Researcher: The target is a C-type lectin domain-containing protein from Cypriniformes, possibly just one domain of it: MRLESLFSSTDSSRSYIIDNSTTTWREAQSFCRQYHTDLISVRNQTDNQLIHNIINDTEASVWIGLFSDEWEWEWSDNNDSAFRNWRSGQPNKIGDSEDCTEVRMNDQGQWNDAPCSDSNTFVCHEDELILIHKNRSWTEAVRYCRENHVDLVSVDSEKIQRWVKAAVHEASTAEVWLGLRHSCSVGIWFWVNGEIACYQNWAPGNETAVDDCEREVRSGAVQSGGDHLWISLPESKQLNFICTRKDK

The starting binder is a nanobody: QVQLVESGGGSVQAGGSLRLSCAASGSTFIFDYMGWYRQAPGKQRELVAAITSDGSTKYADFVKGRFTISRDNAKNTVYLQMNSLKPEDTAVYYCKATNDGGGGTYYRLTYWGQGTQVTVSS

Co-folded model of the target and the binder:
Amino acid sequence: MRLESLFSSTDSSRSYIIDNSTTTWREAQSFCRQYHTDLISVRNQTDNQLIHNIINDTEASVWIGLFSDEWEWEWSDNNDSAFRNWRSGQPNKIGDSEDCTEVRMNDQGQWNDAPCSDSNTFVCHEDELILIHKNRSWTEAVRYCRENHVDLVSVDSEKIQRWVKAAVHEASTAEVWLGLRHSCSVGIWFWVNGEIACYQNWAPGNETAVDDCEREVRSGAVQSGGDHLWISLPESKQLNFICTRKDK
Amino acid sequence: QVQLVESGGGSVQAGGSLRLSCAASGSTFIFDYMGWYRQAPGKQRELVAAITSDGSTKYADFVKGRFTISRDNAKNTVYLQMNSLKPEDTAVYYCKATNDGGGGTYYRLTYWGQGTQVTVSS
Repeated sequence: MRLESLFSSTDSSRSYIIDNSTTTWREAQSFCRQYHTDLISVRNQTDNQLIHNIINDTEASVWIGLFSDEWEWEWSDNNDSAFRNWRSGQPNKIGDSEDCTEVRMNDQGQWNDAPCSDSNTFVCHEDELILIHKNRSWTEAVRYCRENHVDLVSVDSEKIQRWVKAAVHEASTAEVWLGLRHSCSVGIWFWVNGEIACYQNWAPGNETAVDDCEREVRSGAVQSGGDHLWISLPESKQLNFICTRKDK
Repeated sequence: QVQLVESGGGSVQAGGSLRLSCAASGSTFIFDYMGWYRQAPGKQRELVAAITSDGSTKYADFVKGRFTISRDNAKNTVYLQMNSLKPEDTAVYYCKATNDGGGGTYYRLTYWGQGTQVTVSS
């Protein structure tokens, strides 16, 4: 049994927004984009089962973010997942009109295409952490996050570490900057949010690899693969990084 | 399934009072965050007041001490006492509740109610 398959779909940094009102697909998309992030993308069977469990109403149909304006099905949030859970015989396309995707609760959460003008309930998603694919030094990454979001991520609990693990899946660097910096004057590691938390996730020996303050200030990064442990690196190194999303 | 049901809206003269209630059903947990939002025609939905499970509160600047948020964790209900109402308080008032995904779910769930109309006439 592979532990990776058990964790990859359940360690998401997503929040799920449930609104029991019924709307057209475009109205639902606009609401999600204005107040959250977007209509939900369903990336795998675990995501699909979660939606089915959250919407405990066997008579409901629920808009998700998959739509088509011709023959191409796209996710509203530009996710590139190829996962599909169509009911047998679906999609059955209604002429050349735009079609949208509903999850049918009375059909084991299988999907049906429907006119986007129909009225259904819907689920939005909201990403709590944002991986930035730019390669930046630690100080540049902090500036970027503070200018465009809130801050570089502070990992002061196991919950946040699980979200970080999910976010780094698509990183293009072997390590990813965290909001973790060593203070040579005090001799401690601190988070950019000002917290010194009990939670620790250092790779062996990396917390103590800070005695070289004469050469370069060091900052904390997370491994983008493997065990996703924290390592100490010179802060001039150019890495991808994770920002905390601004609440709306 | 968790559902949020607002009540207590209606029509009132300027200077009057209303008390809004939002009851959560289907939940076996206490929400970490509950709040009231309002939306006037043609405007964006905006925060009015919020309260955490430990009783900490936040109010929008326009409230200016006129409204008080409270909650009853045993009833899984949040209240908004609205006093000294003005015509500009006319809006649909929405309840929002969030579970931050502690040990049981580890993902965040946010629920919105369907809203209750408040109309303040001059």

Numbering runs sequentially along each chain, without an antibody scheme. How does this design sit?

Modeller: All the structures and binding outcomes here are computed, not measured. The end of the binder's CDR3 lies along a target strand, with Arg108, Thr110 and framework Trp112 making backbone hydrogen bonds to the target's Tyr16 and Ile18. The binder's Tyr107 and Leu109 cover a hydrophobic patch formed by Tyr16 and the helix residues Leu50 and Ile54. Its framework Arg45 rests against Phe31 and Tyr35 on another target helix. We compare each step with the parent, the best design so far.

Researcher: How does tyrosine in place of the binder's Asp100, in CDR3, affect the bound state?

Modeller: It is predicted to be greatly destabilised. The aspartate has no steady contact with the target, and the variant has no reliable pose, so contacts don't explain the loss.

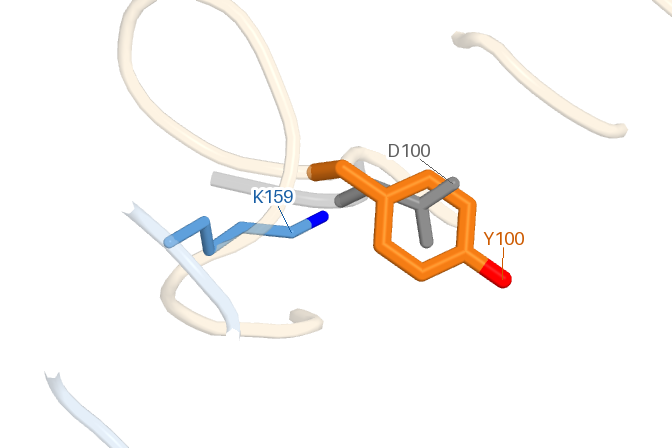
Tyrosine in place of Asp100, overlaid on the parent's pose near target Lys159, with the old side chain gray, the new one orange and target residues blue. In every panel, a dashed line is a polar contact in that particular model; a bond that most other predictions lack is treated as absent in the text.

Researcher: Is asparagine in place of Tyr106, also in CDR3, a downgrade from the parent?

Modeller: Yes, a large predicted downgrade. Tyr106 only grazes the target's Ser9, yet with asparagine no clear binding position emerges. The ring may support the loop's shape, though that is a guess.

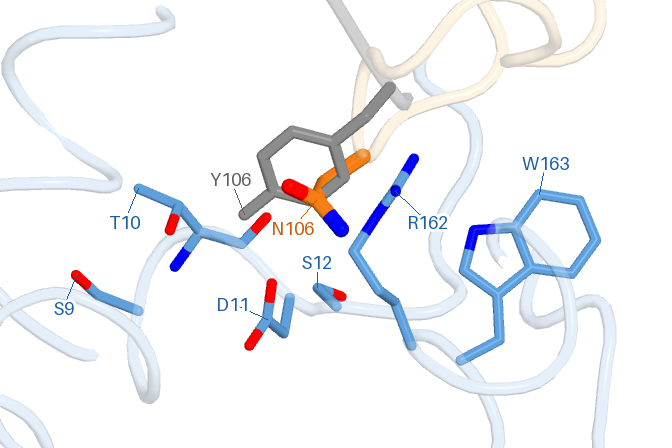
Asparagine in place of Tyr106, overlaid on the parent's pose, with target Ser9 to Ser12, Arg162 and Trp163.

Researcher: Does glutamate in place of CDR3's Leu109 bring stronger binding?

Modeller: No, predicted binding weakens sharply. The leucine nestles against the target's Tyr16 and Ile54, while the variant cannot be placed with confidence. Burying a carboxylate on that greasy surface would probably cost it water without supplying a partner.

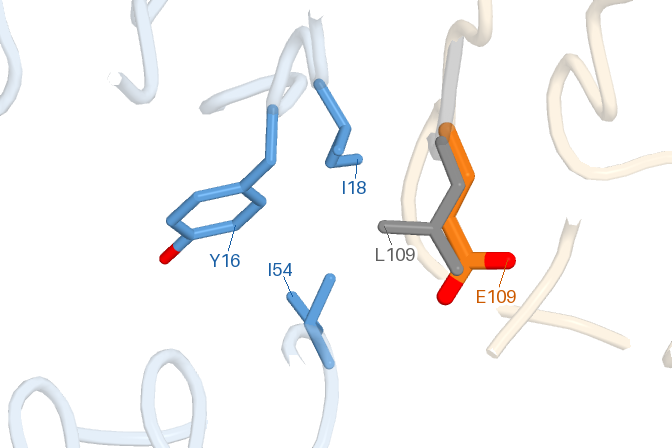
Glutamate in place of Leu109, overlaid on the parent's pose, with target Tyr16, Ile18 and Ile54.

Researcher: Would tyrosine in place of its neighbour Arg108 be a gain or a loss?

Modeller: A large predicted loss. The arginine lies against the target's Ser15, pairs its backbone with Tyr16 and forms a salt bridge with Glu128. The variant's pose is uncertain. Tyrosine could make the same backbone bond, so the missing charge and flexible reach are likelier causes.

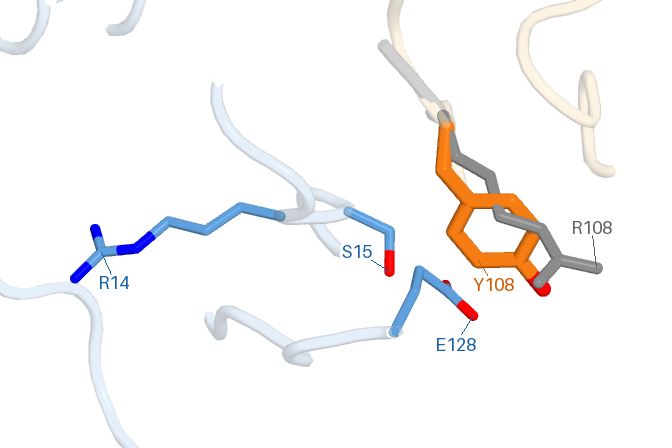
Tyrosine in place of Arg108, overlaid on the parent's pose, with target Arg14, Ser15 and Glu128.

Researcher: Suppose we have phenylalanine in place of Tyr107 in CDR3. Is binding predicted to drop?

Modeller: Yes, it is predicted to drop. Tyr107 sits on the target's Tyr16 and Leu50, and the variant has no dependable pose. Only the hydroxyl is removed, which suggests it matters, although it shows no hydrogen bond to the target. The starting design remains the parent.

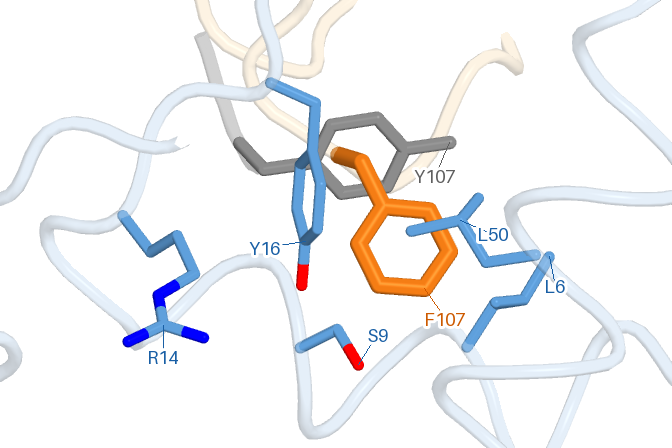
Phenylalanine in place of Tyr107, with target Leu6, Ser9, Arg14, Tyr16 and Leu50.

Researcher: What does valine in place of Thr110, in CDR3, do to the bound state?

Modeller: It is predicted to be greatly stabilised. Both residues bond through their backbone to the target's Tyr16 and Ile18 and lean on Ile17. Valine keeps threonine's branched, strand-favoring shape but swaps the hydroxyl for a methyl, which probably suits that isoleucine better. Nearby, the binder's Arg108 gains a hydrogen bond to Ser15, while its Leu109 loses touch with Tyr16. The Val110 design becomes the parent.

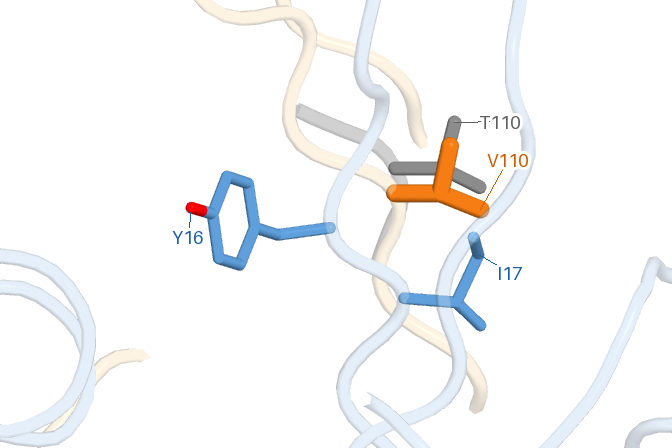
Valine in place of Thr110, with target Tyr16 and Ile17.

Researcher: Should glutamate in place of Tyr107 be considered a downgrade from this parent?

Modeller: Yes, a severe one in the predictions. Glutamate still reaches the target's Tyr16 and Leu50, as tyrosine does. It presumably pays for bringing a charge, with no ring, onto a hydrophobic patch.

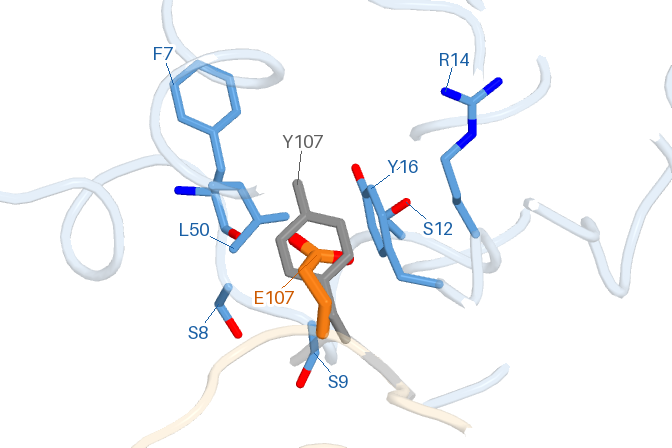
Glutamate in place of Tyr107, with target Phe7, Arg14, Tyr16 and Leu50.

Researcher: With Val110 present, does phenylalanine in place of Tyr107 strengthen binding?

Modeller: No, modelled binding weakens. This time there is a pose, and the ring keeps the target's Tyr16 and Leu50 while adding Leu3, Phe7 and Ile54. Those contacts don't explain the decline, and they show that touching more hydrophobic residues need not help.

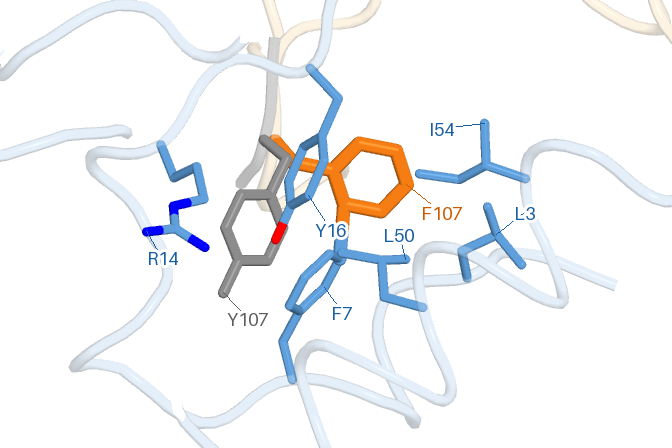
Phenylalanine in place of Tyr107, with the parent overlaid on the new pose and target Leu3, Phe7, Tyr16, Leu50 and Ile54.

Researcher: And is glutamate in place of Leu109 a gain or a loss on this parent?

Modeller: A heavy predicted loss. Here the leucine contacts just the target's Ile54, but the variant again finds no settled position. Even this smaller hydrophobic contact seems a poor home for a charge.

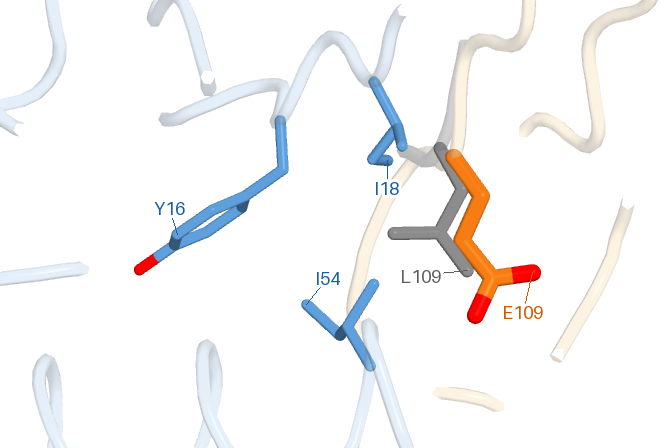
Glutamate in place of Leu109, overlaid on the Val110 parent's pose, with target Tyr16, Ile18 and Ile54.

Researcher: Assume serine in place of Asp100. Is binding expected to fall?

Modeller: Yes, it is expected to fall steeply. Asp100 still has no consistent target partner, and the variant's placement is unreliable. Since small serine and bulky tyrosine both fare badly, the carboxylate may matter more than size.

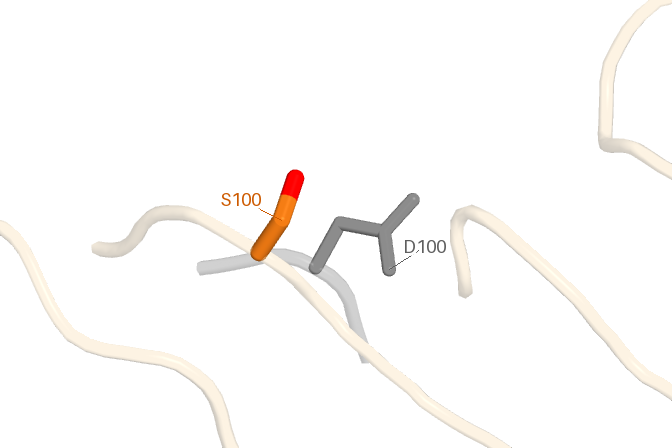
Serine in place of Asp100, with no target residue close enough to be drawn.

Researcher: How would you characterise the effect of proline in place of CDR3's Tyr111 on the bound state?

Modeller: Strongly destabilising, by prediction. Tyr111 rests on the target's Ile18, between binder residues that pair with the target strand. With proline, no convincing pose appears. It lacks an amide hydrogen and restricts the backbone, so it probably distorts that pairing.

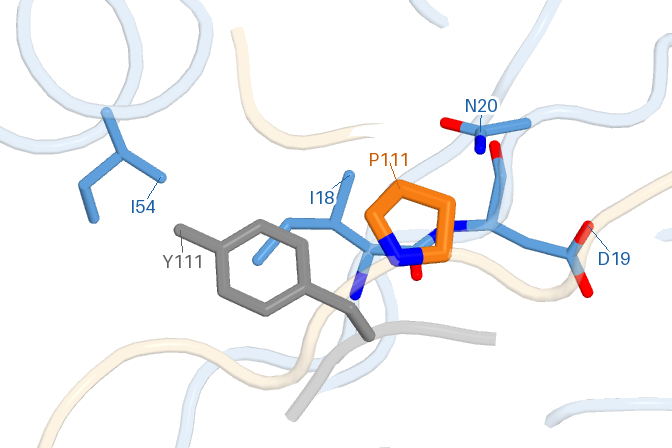
Proline in place of Tyr111, overlaid on the parent's pose, with target Ile18, Asp19, Asn20 and Ile54.

Researcher: Is isoleucine in place of Tyr111 a downgrade?

Modeller: No, a predicted upgrade. Isoleucine keeps the contact with the target's Ile18, and the binder's Trp112 gains a backbone hydrogen bond with Asn20. A branched side chain that favors an extended backbone may help the pairing run further. This design, with Val110 and Ile111, is now the parent.

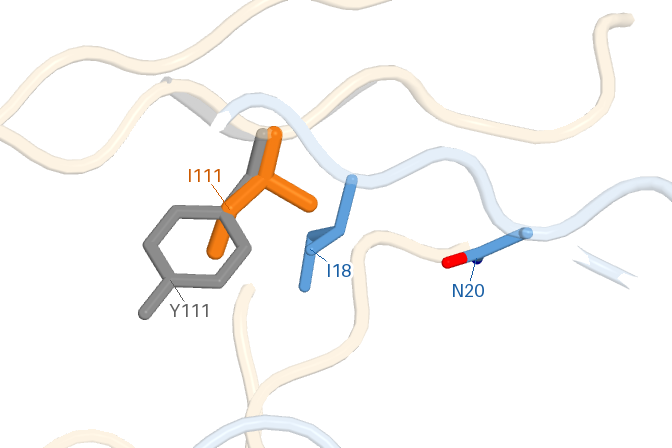
Isoleucine in place of Tyr111, with the parent overlaid on the new pose and target Ile18 and Asn20.

Researcher: Does tyrosine in place of Lys96, at the base of CDR3, give stronger binding?

Modeller: No, computed binding is weaker. In this parent, Lys96 forms a salt bridge with Glu170 on a target helix. Tyrosine touches that glutamate and hydrogen-bonds to it, but the binder's framework Tyr37 loses its own bond to it. A neutral ring seems a poor trade for the charge pair and that neighbouring bond.

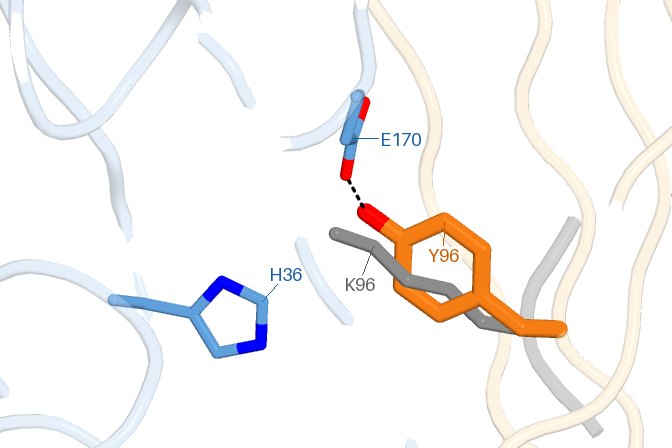
Tyrosine in place of Lys96, with target His36 and Glu170.

Researcher: Would isoleucine in place of Val110 be a gain or a loss?

Modeller: Neither, as far as the predictions can tell. It preserves the backbone pairing and the contact with the target's Ile17, and also reaches His36. Elsewhere, the binder's Asp32 settles against Lys134, its Asp54 hydrogen-bonds to Asn135, and its Arg108 to the backbone of Leu131, all without net benefit. Either branched hydrophobic residue appears to fit, and the parent keeps valine.

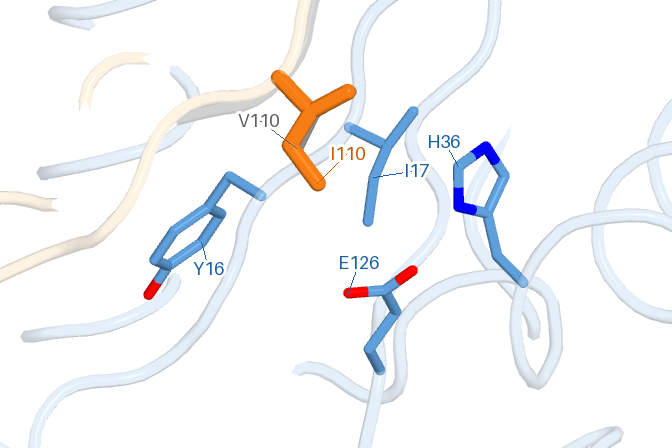
Isoleucine in place of Val110, with target Tyr16, Ile17, His36 and Glu126.

Researcher: Take arginine in place of Tyr33, in CDR1. Is binding predicted to drop?

Modeller: Yes, a steep drop is predicted. The tyrosine lies against the target's His133 and Glu170, and the variant has no well-defined pose. Although arginine could in principle pair with the glutamate, the site may need the ring's flat surface, and the binder's Lys96 already supplies a positive charge.

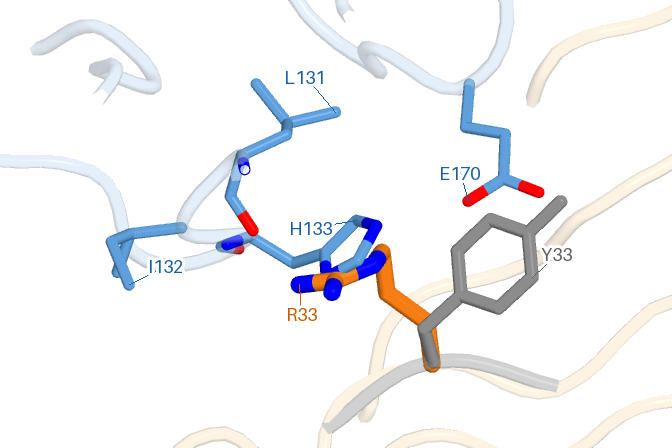
Arginine in place of Tyr33, overlaid on the parent's pose, with target Leu131, Ile132, His133 and Glu170.

Researcher: What is the impact of histidine in place of Tyr107 on the bound state?

Modeller: It is predicted to be essentially unaltered. Histidine keeps the target's Tyr16 and Leu50, gives up Ile54, touches Ser13 and hydrogen-bonds to the backbone of Arg14. The binder's Ile111 also loses contact with Ile18. Set beside phenylalanine and glutamate, this suggests the position suits a ring bearing a polar group. The parent keeps tyrosine.

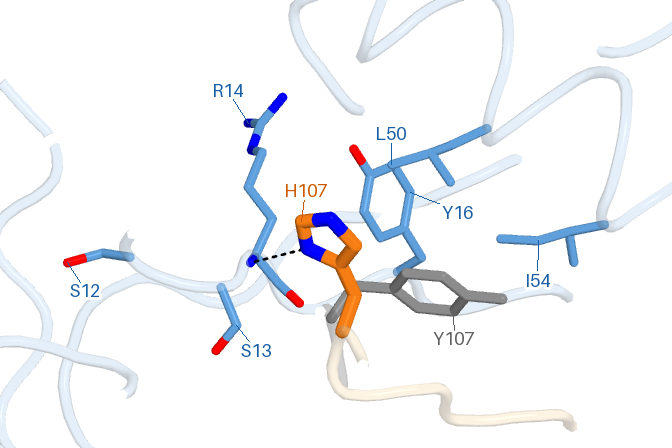
Histidine in place of Tyr107, with target Ser13, Arg14, Tyr16, Leu50 and Ile54.

Researcher: Does threonine in place of Asp32, in CDR1, count as a downgrade?

Modeller: Yes, a large predicted downgrade. The aspartate forms a salt bridge with Lys134 in a target loop, whereas threonine makes no lasting contact. The binder's Tyr37 also loses its bond to Glu170, and Asp100, which in this parent touches Ile132 and bonds to the backbone of His133, loses both. The salt bridge may steady this whole side of the interface.

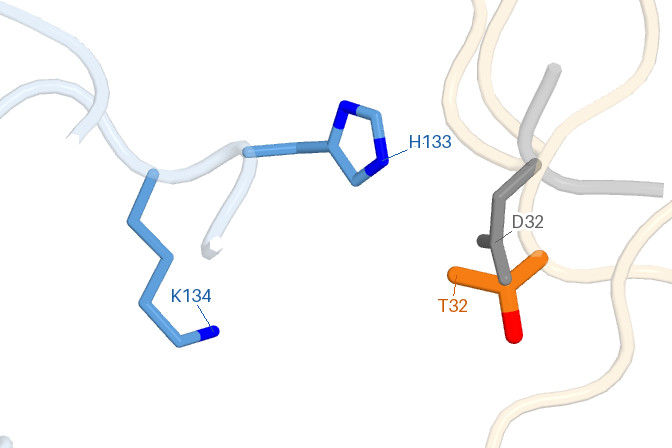
Threonine in place of Asp32, with target His133 and Lys134.

Researcher: Which design comes out best overall?

Modeller: The one with valine in place of Thr110 and isoleucine in place of Tyr111. It has a well-defined modelled interface and is predicted to bind far better than the start: QVQLVESGGGSVQAGGSLRLSCAASGSTFIFDYMGWYRQAPGKQRELVAAITSDGSTKYADFVKGRFTISRDNAKNTVYLQMNSLKPEDTAVYYCKATNDGGGGTYYRLVIWGQGTQVTVSS

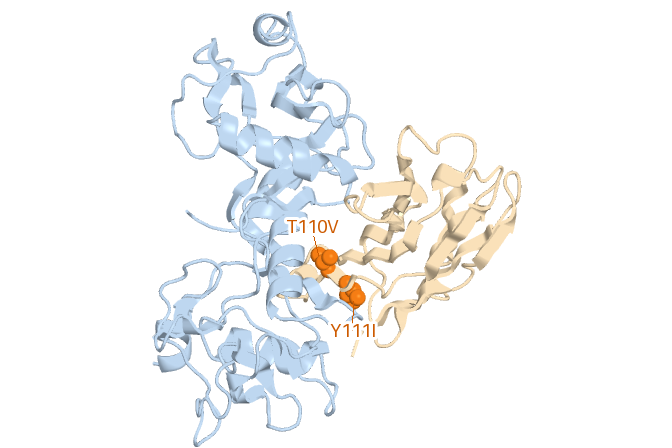
The whole final complex, with the target pale blue, the binder pale orange and the side chains of Val110 and Ile111 as orange spheres.

Researcher: So what does this target want from a binder?

Modeller: The predictions favor an extended backbone, from binder Arg108 to Trp112, paired with the target's stretch from Arg14 to Asn20. Along it they favor branched hydrophobic side chains: valine or isoleucine at 110 against Ile17, and isoleucine at 111 against Ile18. The target's Tyr16, Leu50 and Ile54 patch suits leucine at binder position 109 and a ring with a polar group, tyrosine or histidine, at 107.

They also favor matched charges around that strand. In the final design, the binder's Arg108 pairs with the target's Glu126, its Lys96 with Glu170, and its Asp32 and Asp100 with Lys134. The binder's Tyr33 is worth keeping against His133 and Glu170, as is its Tyr106, for less clear reasons.

The predictions argue against glutamate on the hydrophobic patch, phenylalanine at 107, proline in the paired strand, and neutral replacements for those charged binder residues.